The target is an AsnC family transcriptional regulator.

Target sequence: MVVAYVMVKAASGDADRIREAIRDLDGVAEAHIVAGDMDFVVKVDVADPTDVKRVAADGVQAISGVEDTQTYIAMG

Starting nanobody binder, numbered sequentially along the chain: QLQLVESGGGLVQAGGSMRLSCAASGTSDILIMGWHRQAPGKQRELVAKIMGYGTRYDDSVKGRFTISRDNTKNTVYLQMNSLKVEDTAVYYCAAILYEDISNDYWGQGTQVTVSS

The two are predicted to dock like this:
């Protein structure tokens, strides 16, 4: 089991749509808008470390309006 | 309970430098720490954040402000250089915890006044 946190920057658009799109991705446990920003903090919970890249790069980064992602693997 | 205490604010002339500190006390591991500011009559806005070793800055402060974190003291710093009058605001420390990423914790704020 691997837990990672992804900080997401959105350039513009509908924050609620982007948050719901993130929440629909397989492997996303939580997604929240950071106060005052087009930023999100996303908790990813997956079985295999390679799935972290899939969720962040293939999933989150592909959502229209997402500009950049930055991933931090939790050290438990 | 997590508590955040800001210090280091005050009066400084334009072009000057100032360093803000935010000490976190409590039992929780902190995922994100950062600084926001609120100028008179304006909404609170992001200045800088740090998560692990990653940082993010508002465009208006890039190259002038540096956020850093001392994990041994649970303290975050904001080094502010080349200060401008428009940087005048109350600066708030903020944190997000691992166990509850849906909640933001805020300090009481410290006033920074930049005079010309």
């Amino acid at each position: 089991m691997v837990v990672a946190y992804v900080m997401v920057k959105a350039a513009s658009g509908d924050a609620d749509r982007i948050r719901e799109a993130i929440r629909d991705l397989d492997g996303v446990a939580e997604a929240h808008i950071v106060a005052g920003d087009m930023d999100f903090v996303v908790k990813v919970d997956v079985a295999d470390p390679t799935d972290v890249k899939r969720v962040a790069a293939d999933g989150v980064q592909a959502i229209s309006g997402v500009e950049d992602t930055q991933t931090y693997i939790a050290m438990g | 309970q997590l508590q955040l205490v800001e210090s280091g604010g005050g009066l400084v002339q334009a072009g000057g430098s100032m360093r803000l500190s935010c000490a976190a006390s409590g039992t929780s591991d902190i995922l994100i720490m950062g600084w926001h500011r609120q100028a008179p009559g304006k909404q609170r806005e992001l200045v800088a954040k740090i998560m692990g070793y990653g940082t993010r800055y508002d465009d208006s402060v890039k190259g002038r402000f540096t956020i850093s974190r001392d994990n041994t003291k649970n303290t975050v710093y904001l080094q502010m250089n080349s200060l401008k009058v428009e940087d005048t605001a109350v600066y708030y420390c903020a944190a997000i915890l691992y166990e509850d990423i849906s909640n933001d914790y805020w300090g009481q704020g410290t006033q920074v006044t930049v005079s010309s």

All structures and outcomes here are computed predictions, not measurements.

## Trial 1: position 56

Q: Does the binder swap p.Arg56Thr hurt binding?

A: Yes, it is predicted to. Arg56, in the binder's CDR2 loop, lies against target Lys9 and forms a salt bridge with target Asp39. Threonine is short and uncharged, so it cannot supply that bridge, and the variant has no reliable modelled pose. The parent sequence, meaning the best design so far, remains the starting one.

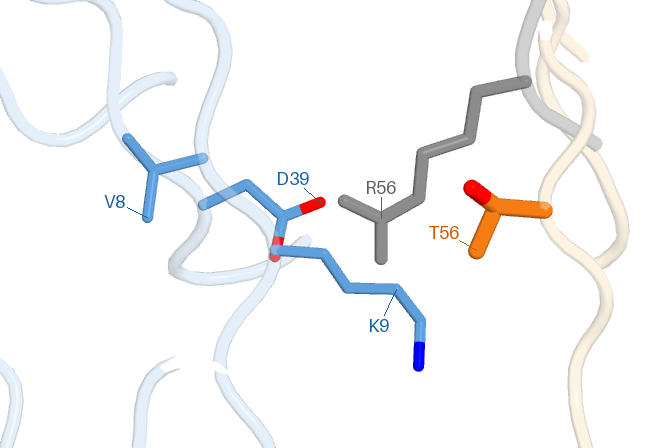
The p.Arg56Thr swap, with the old side chain in gray, the new one in orange, and target Val8, Lys9 and Asp39 in blue. Only one of the repeated predictions is pictured each time, with dashes for its possible hydrogen bonds; the description keeps to bonds found in a majority of the models.

## Trial 2: position 32

Q: With p.Ile32Thr, does the binder hold onto the target any differently?

A: Yes, its predicted hold weakens. Ile32 in CDR1 rests on target Val41. Threonine keeps the branched shape but is smaller and carries a hydroxyl, probably a poor match for a nonpolar neighbour. Where this variant sits is uncertain.

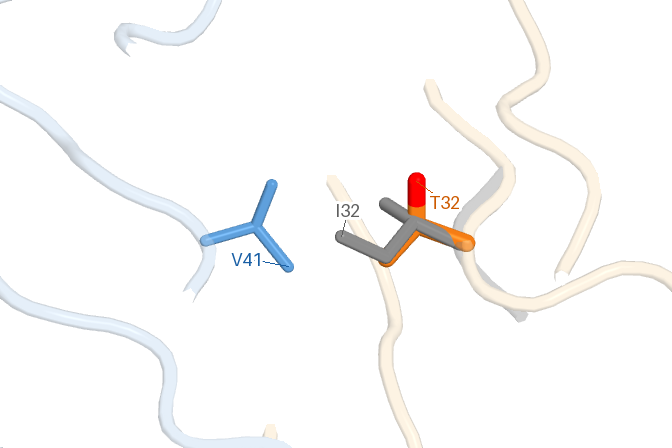
The p.Ile32Thr variant laid onto the parent's pose, beside target Val41.

## Trial 3: positions 32 and 55

Q: Which label fits p.Ile32Leu with p.Thr55Asn: beneficial, detrimental or neutral?

A: Detrimental, by prediction. Leucine shifts the branch point of the side chain facing target Val41, while asparagine replaces a CDR2 threonine that only grazes target Gln70. The resulting complex is too uncertain to interpret, and neither swap can be blamed alone.

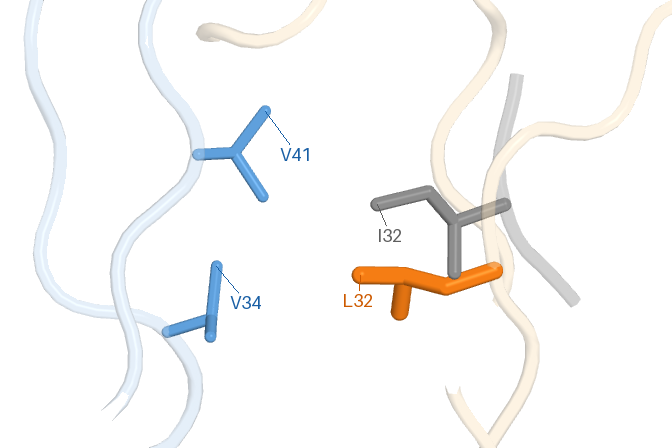
The p.Ile32Leu swap near target Val34 and Val41.

## Trial 4: position 56

Q: In which direction does p.Arg56His shift affinity?

A: Downward; predicted affinity drops. Histidine is shorter than arginine and mostly neutral, so it is unlikely to preserve the salt bridge to target Asp39. No dependable pose is available to check this.

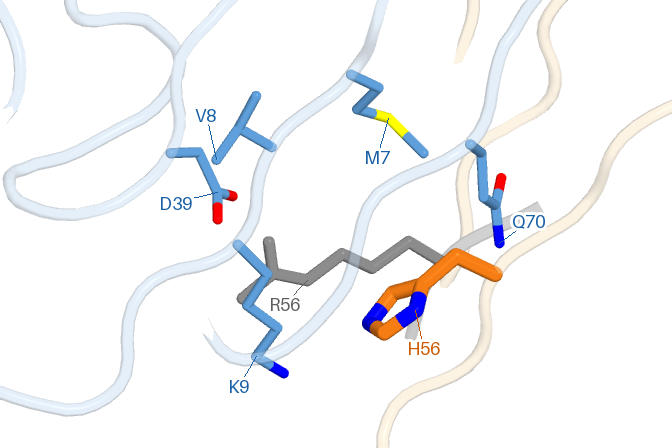
The p.Arg56His swap near target Met7, Lys9, Asp39 and Gln70.

## Trial 5: position 98

Q: What verdict describes the predicted binding consequence of p.Tyr98Leu?

A: Decline. Tyr98 in CDR3 nestles against target Tyr5 and Tyr72 and hydrogen-bonds to the latter. The leucine variant cannot be placed reliably, which suggests that these tyrosines need a flat ring as well as hydrophobicity.

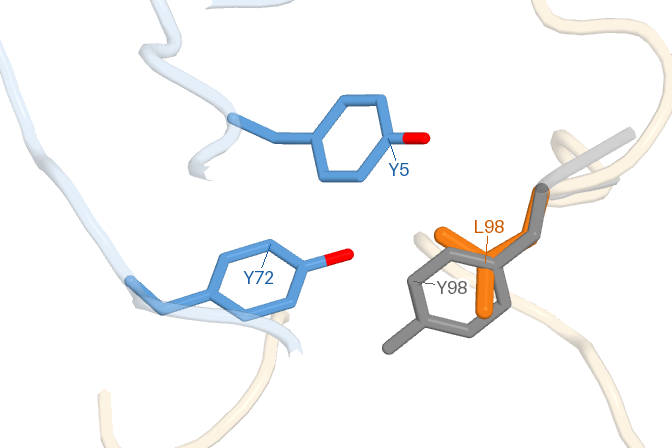
The p.Tyr98Leu swap beside target Tyr5 and Tyr72.

## Trial 6: position 104

Q: Should I prioritize p.Asp104Glu when choosing which binders to make?

A: Yes; predicted binding rises. Asp104 in CDR3 scarcely reaches target Ala35, whereas glutamate, one methylene longer, hydrogen-bonds to that residue's backbone. This gain apparently outweighs losing the contacts with target Asp37, namely packing by binder Leu46 and a salt bridge from binder Lys49. Glu104 joins the parent sequence.

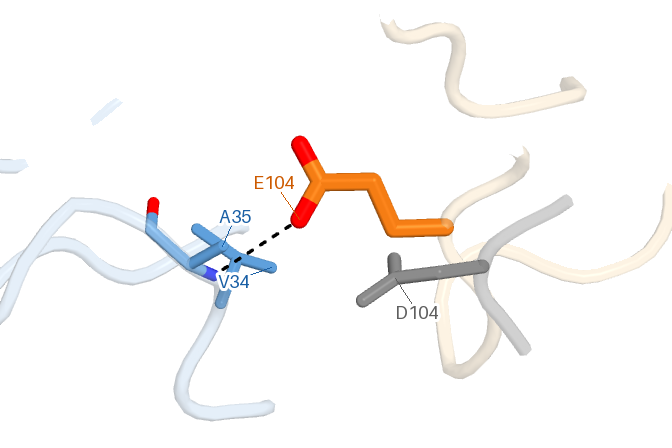
The p.Asp104Glu swap beside target Val34 and Ala35.

## Trial 7: positions 55 and 101

Q: Does combining p.Thr55Asn and p.Ile101Tyr hurt binding?

A: Yes, predicted binding suffers badly. In the parent sequence, Thr55 now makes a backbone hydrogen bond with target Gln70, and Ile101 in CDR3 fits among target Tyr5, Glu30, His32, Val41 and Lys43. Tyrosine may be too bulky for that site, but the variant's pose is unresolved and the swaps' effects cannot be separated.

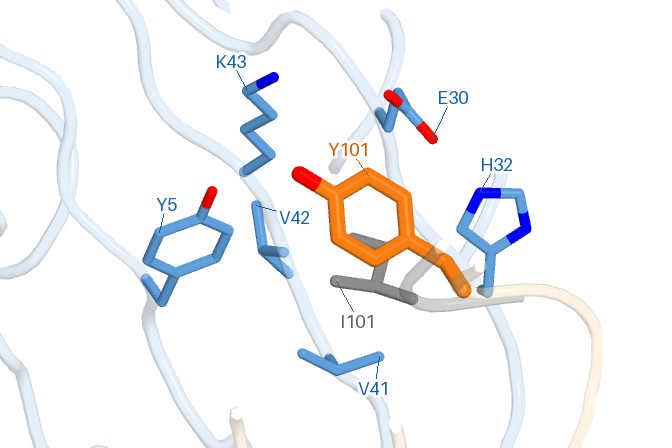
The p.Ile101Tyr swap, laid onto the parent's pose among target Tyr5, Glu30, His32, Val41 and Lys43.

## Trial 8: position 56

Q: If we introduce p.Arg56Ile, does the binder's hold change?

A: Yes, it is expected to lose much of its hold. Binder Arg56 here touches target Met7 and Lys9 and pairs with Asp39. Isoleucine offers nonpolar surface without arginine's reach or charge, a likely reason that no convincing complex emerges.

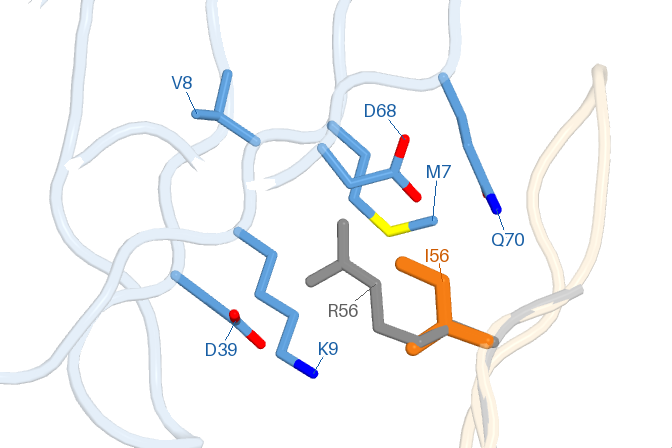
The p.Arg56Ile variant superimposed on the parent's pose, near target Met7, Lys9, Asp39 and Asp68.

## Trial 9: position 98

Q: Is p.Tyr98Gly beneficial, detrimental or neutral?

A: It is predicted to be detrimental. Glycine removes the whole side chain that meets target Tyr5 and Tyr72, and it may also loosen CDR3. The variant's placement is uncertain, so both explanations are inferences.

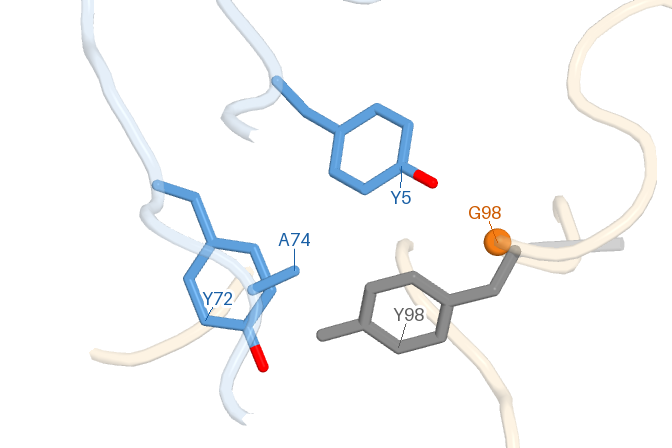
The p.Tyr98Gly swap near target Tyr5, Tyr72 and Ala74.

## Trial 10: positions 28 and 102

Q: Which way do p.Ser28Asp and p.Ser102Gly together move affinity?

A: Upward; predicted affinity rises sharply. Position 28 in CDR1 makes no consistent target contact before or after. In CDR3, Ser102 leans on target His32, which glycine only brushes, and binder Glu104 gains contact with target Val34. Glycine might let the loop settle better, but the contacts do not explain so large a gain, and neither swap can take sole credit. Both enter the parent sequence.

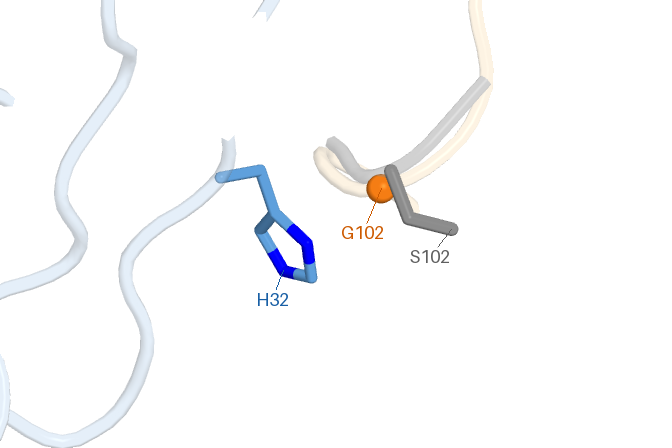
The p.Ser102Gly swap beside target His32.

## Trial 11: positions 52 and 98

Q: What is predicted for binding with p.Gly52Leu and p.Tyr98Ala?

A: Decline, and a steep one. Gly52 in CDR2 just reaches target Tyr72, so leucine could crowd that spot, while alanine removes the binder's ring from target Tyr5 and Tyr72. Either or both could explain the lack of a credible pose.

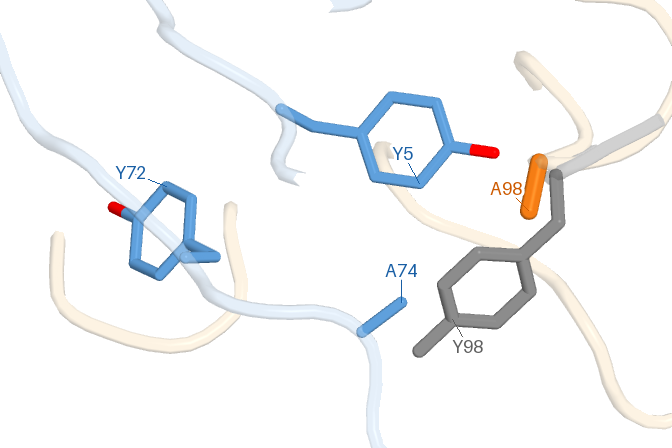
The p.Tyr98Ala swap near target Tyr5, Tyr72 and Ala74.

## Trial 12: position 31

Q: Does p.Leu31Arg deserve priority?

A: No; predicted binding falls heavily. Leu31 in CDR1 sits against target Tyr5. Arginine probably brings a charge into a largely nonpolar patch where it is costly to bury, although its own contacts cannot be established.

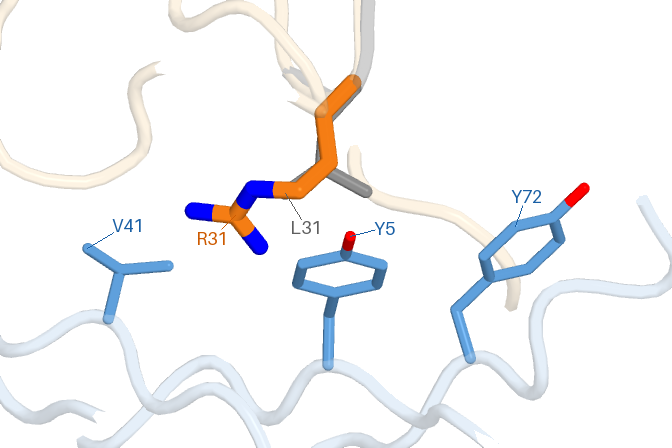
The p.Leu31Arg variant laid onto the parent's pose, near target Tyr5, Val41 and Tyr72.

## Trial 13: position 104

Q: Does the reversal p.Glu104Asp hurt binding?

A: Yes, the predicted loss is large. Aspartate keeps the packing and backbone hydrogen bond with target Ala35 but gives up target Val34. Binder Ile32 also loses target Met7, and binder Ile101 loses target Lys43. Since the charge is unchanged, glutamate's length seems to be what seats the wider interface.

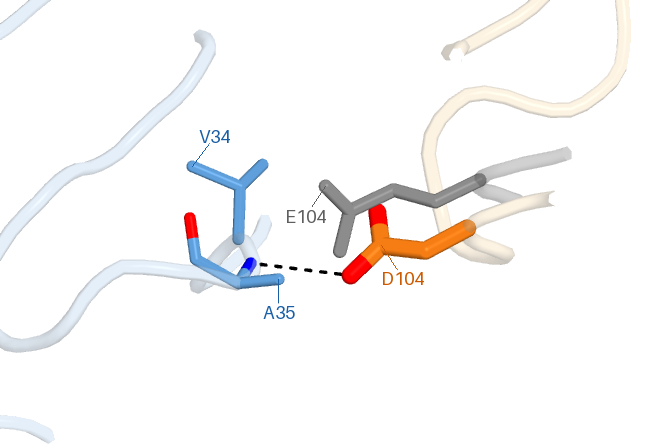
The p.Glu104Asp swap beside target Val34 and Ala35.

## Trial 14: positions 51 and 56

Q: With p.Met51Ile and p.Arg56Thr, does the binder hold on differently?

A: Yes, its modelled hold is far weaker. Flexible Met51 in CDR2 spreads across target Tyr5, Val6, Met7 and Tyr72, whereas branched isoleucine retains only Met7 and Tyr72. Thr56 merely skims target Gln70, losing arginine's contact with Lys9 and its salt bridges to Asp39 and Asp68. The threonine swap hurts alone in trial 1, but isoleucine's share is unknown.

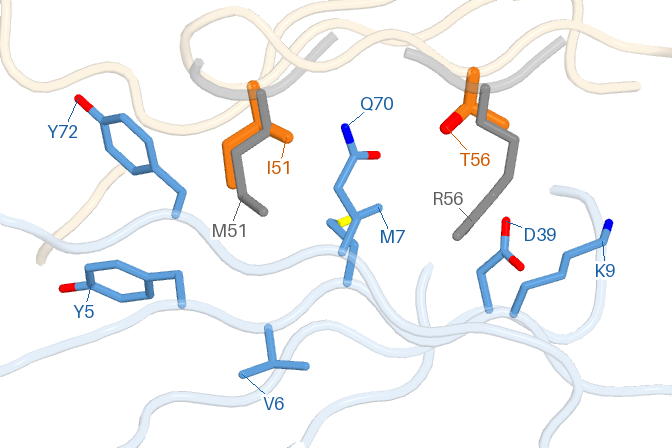
The p.Met51Ile and p.Arg56Thr swaps near target Tyr5, Val6, Met7, Lys9, Asp39, Gln70 and Tyr72.

## Trial 15: position 96

Q: Would you label p.Ile96Phe beneficial, detrimental or neutral?

A: Strongly detrimental, in the prediction. Ile96 in CDR3 meets Val34 in a target loop. Phenylalanine is also hydrophobic, so the trouble is plausibly its larger, rigid ring. The variant finds no well-defined position on the target.

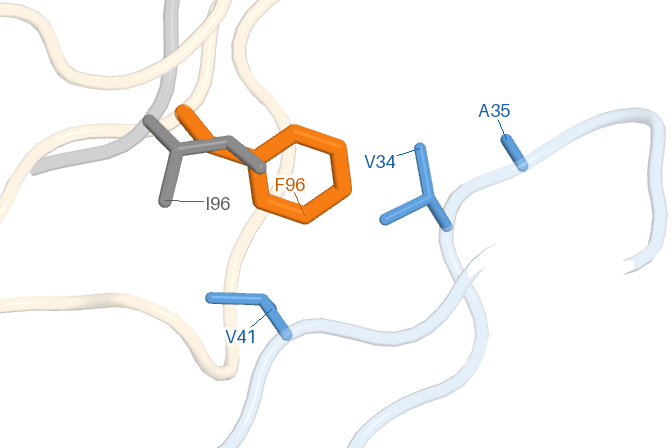
The p.Ile96Phe swap near target Val34, Ala35 and Val41.

## Trial 16: position 104

Q: In which direction should p.Glu104Tyr shift affinity?

A: Downward; computed affinity drops a long way. Binder Glu104 lies along target Val34 and Ala35 and hydrogen-bonds to the Ala35 backbone. A bulky, neutral ring probably cannot reproduce that geometry, though the pose is too doubtful to tell.

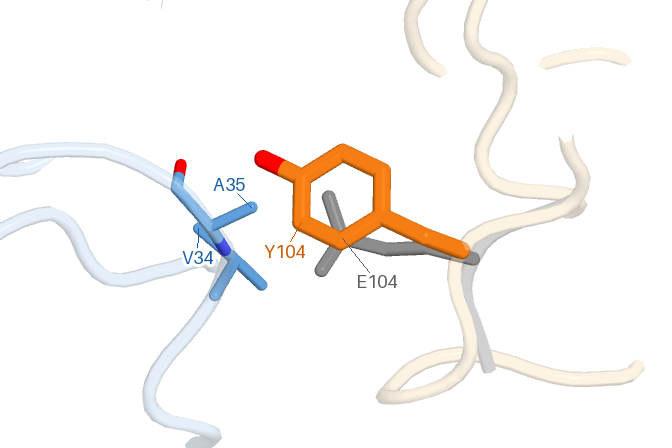
The p.Glu104Tyr variant superimposed on the parent's pose, beside target Val34 and Ala35.

## Trial 17: position 56

Q: Which word sums up the expected effect of p.Arg56Tyr on binding?

A: Decline, by a wide margin. Tyrosine still rests on target Lys9 but cannot form the salt bridges to Asp39 and Asp68. Binder Met51 gains target Gln70 and Thr71, while binder Glu104 loses target Val34. Packing alone appears unable to replace arginine's charge.

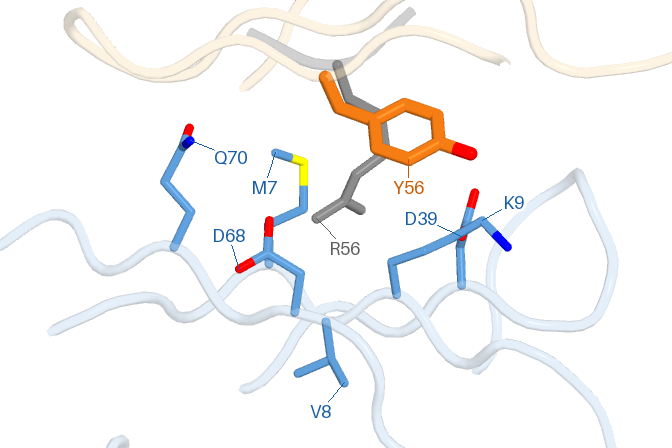
The p.Arg56Tyr swap near target Lys9, Asp39, Asp68 and Gln70.

## Trial 18: position 98

Q: Should a binder with p.Tyr98Phe be a priority to make?

A: Yes; predicted binding improves. In this parent sequence, Tyr98 no longer hydrogen-bonds to target Tyr72, so its hydroxyl may be dispensable. Phenylalanine keeps the ring against target Tyr5 and Tyr72 and adds a backbone hydrogen bond with Tyr5, perhaps by settling closer. Binder Met51 gains target Thr71, although binder Arg56 loses its bridge to target Asp39. Phe98 is carried forward.

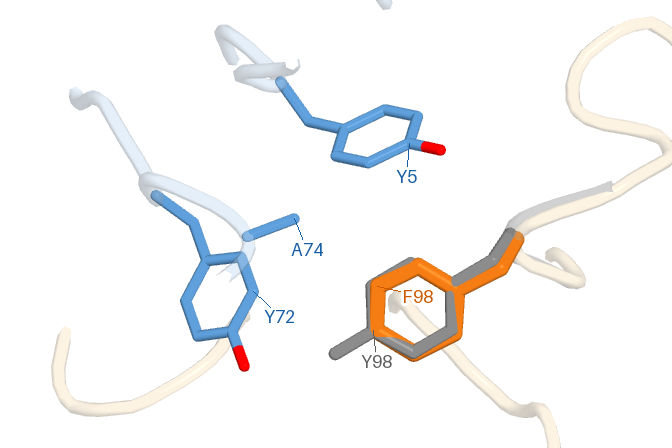
The p.Tyr98Phe swap near target Tyr5, Tyr72 and Ala74.

## Trial 19: position 98

Q: Does p.Phe98Trp hurt binding?

A: Yes, it is predicted to hurt severely. Tryptophan is still aromatic, but its double ring may be too large to preserve phenylalanine's fit against target Tyr5 and Tyr72 and the backbone hydrogen bond. No trustworthy pose results, and Phe98 stays.

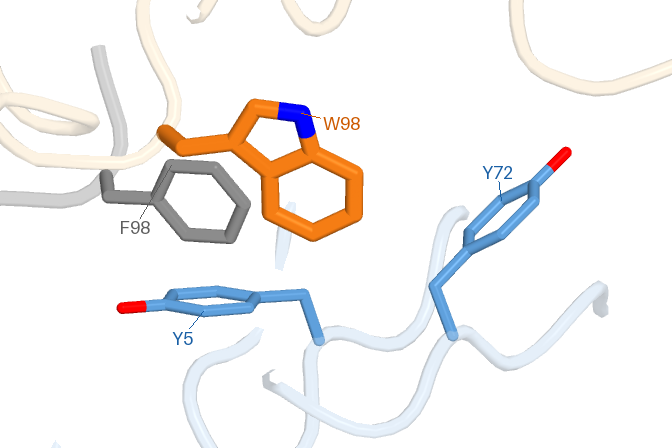
The p.Phe98Trp swap beside target Tyr5 and Tyr72.

## What the predictions favor

The best design, from trial 18, carries p.Ser28Asp, p.Tyr98Phe, p.Ser102Gly and p.Asp104Glu. Its interface is confidently modelled, and it is predicted to bind far better than the start.

Final sequence: QLQLVESGGGLVQAGGSMRLSCAASGTDDILIMGWHRQAPGKQRELVAKIMGYGTRYDDSVKGRFTISRDNTKNTVYLQMNSLKVEDTAVYYCAAILFEDIGNEYWGQGTQVTVSS

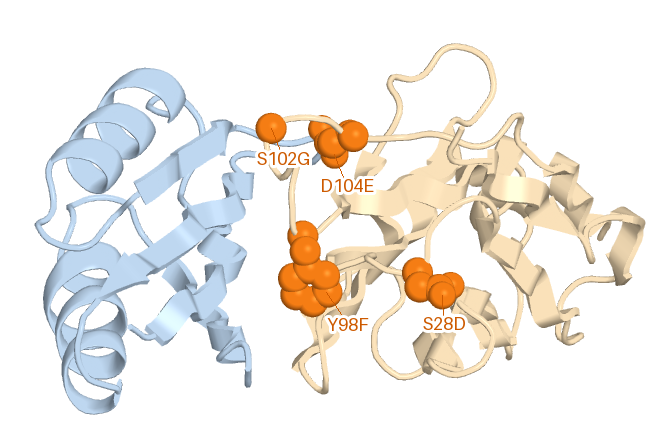
The whole final complex, with the target in pale blue, the binder in pale orange and side chains that differ from the start as orange spheres.

The predictions favor closely fitted nonpolar side chains over the target's strands. Binder Leu31, Met51, Phe98 and Ile101 gather around target Tyr5, while binder Ile32 and Met51 cover target Met7. Position 98 does best with phenylalanine's plain ring, which also meets target Tyr72.

At the target's Val34 and Ala35 loop, they favor binder Ile96 for packing and Glu104 for its reach and hydrogen bond. Near the target's acidic residues, long positive side chains fit: binder Lys49, never varied, pairs with Asp39, and binder Arg56, which outperforms every replacement tried, pairs with Asp68. Binder Asp28 and Gly102 are best kept together, since their separate effects are unknown.

The predictions disfavor removing the charge at binder position 56, adding polarity at 31 or 32, replacing Glu104 with a shorter or aromatic residue, and removing or enlarging the ring at 98. Aromatic bulk is also best avoided at 96 and possibly at 101, where it is tested only alongside another swap.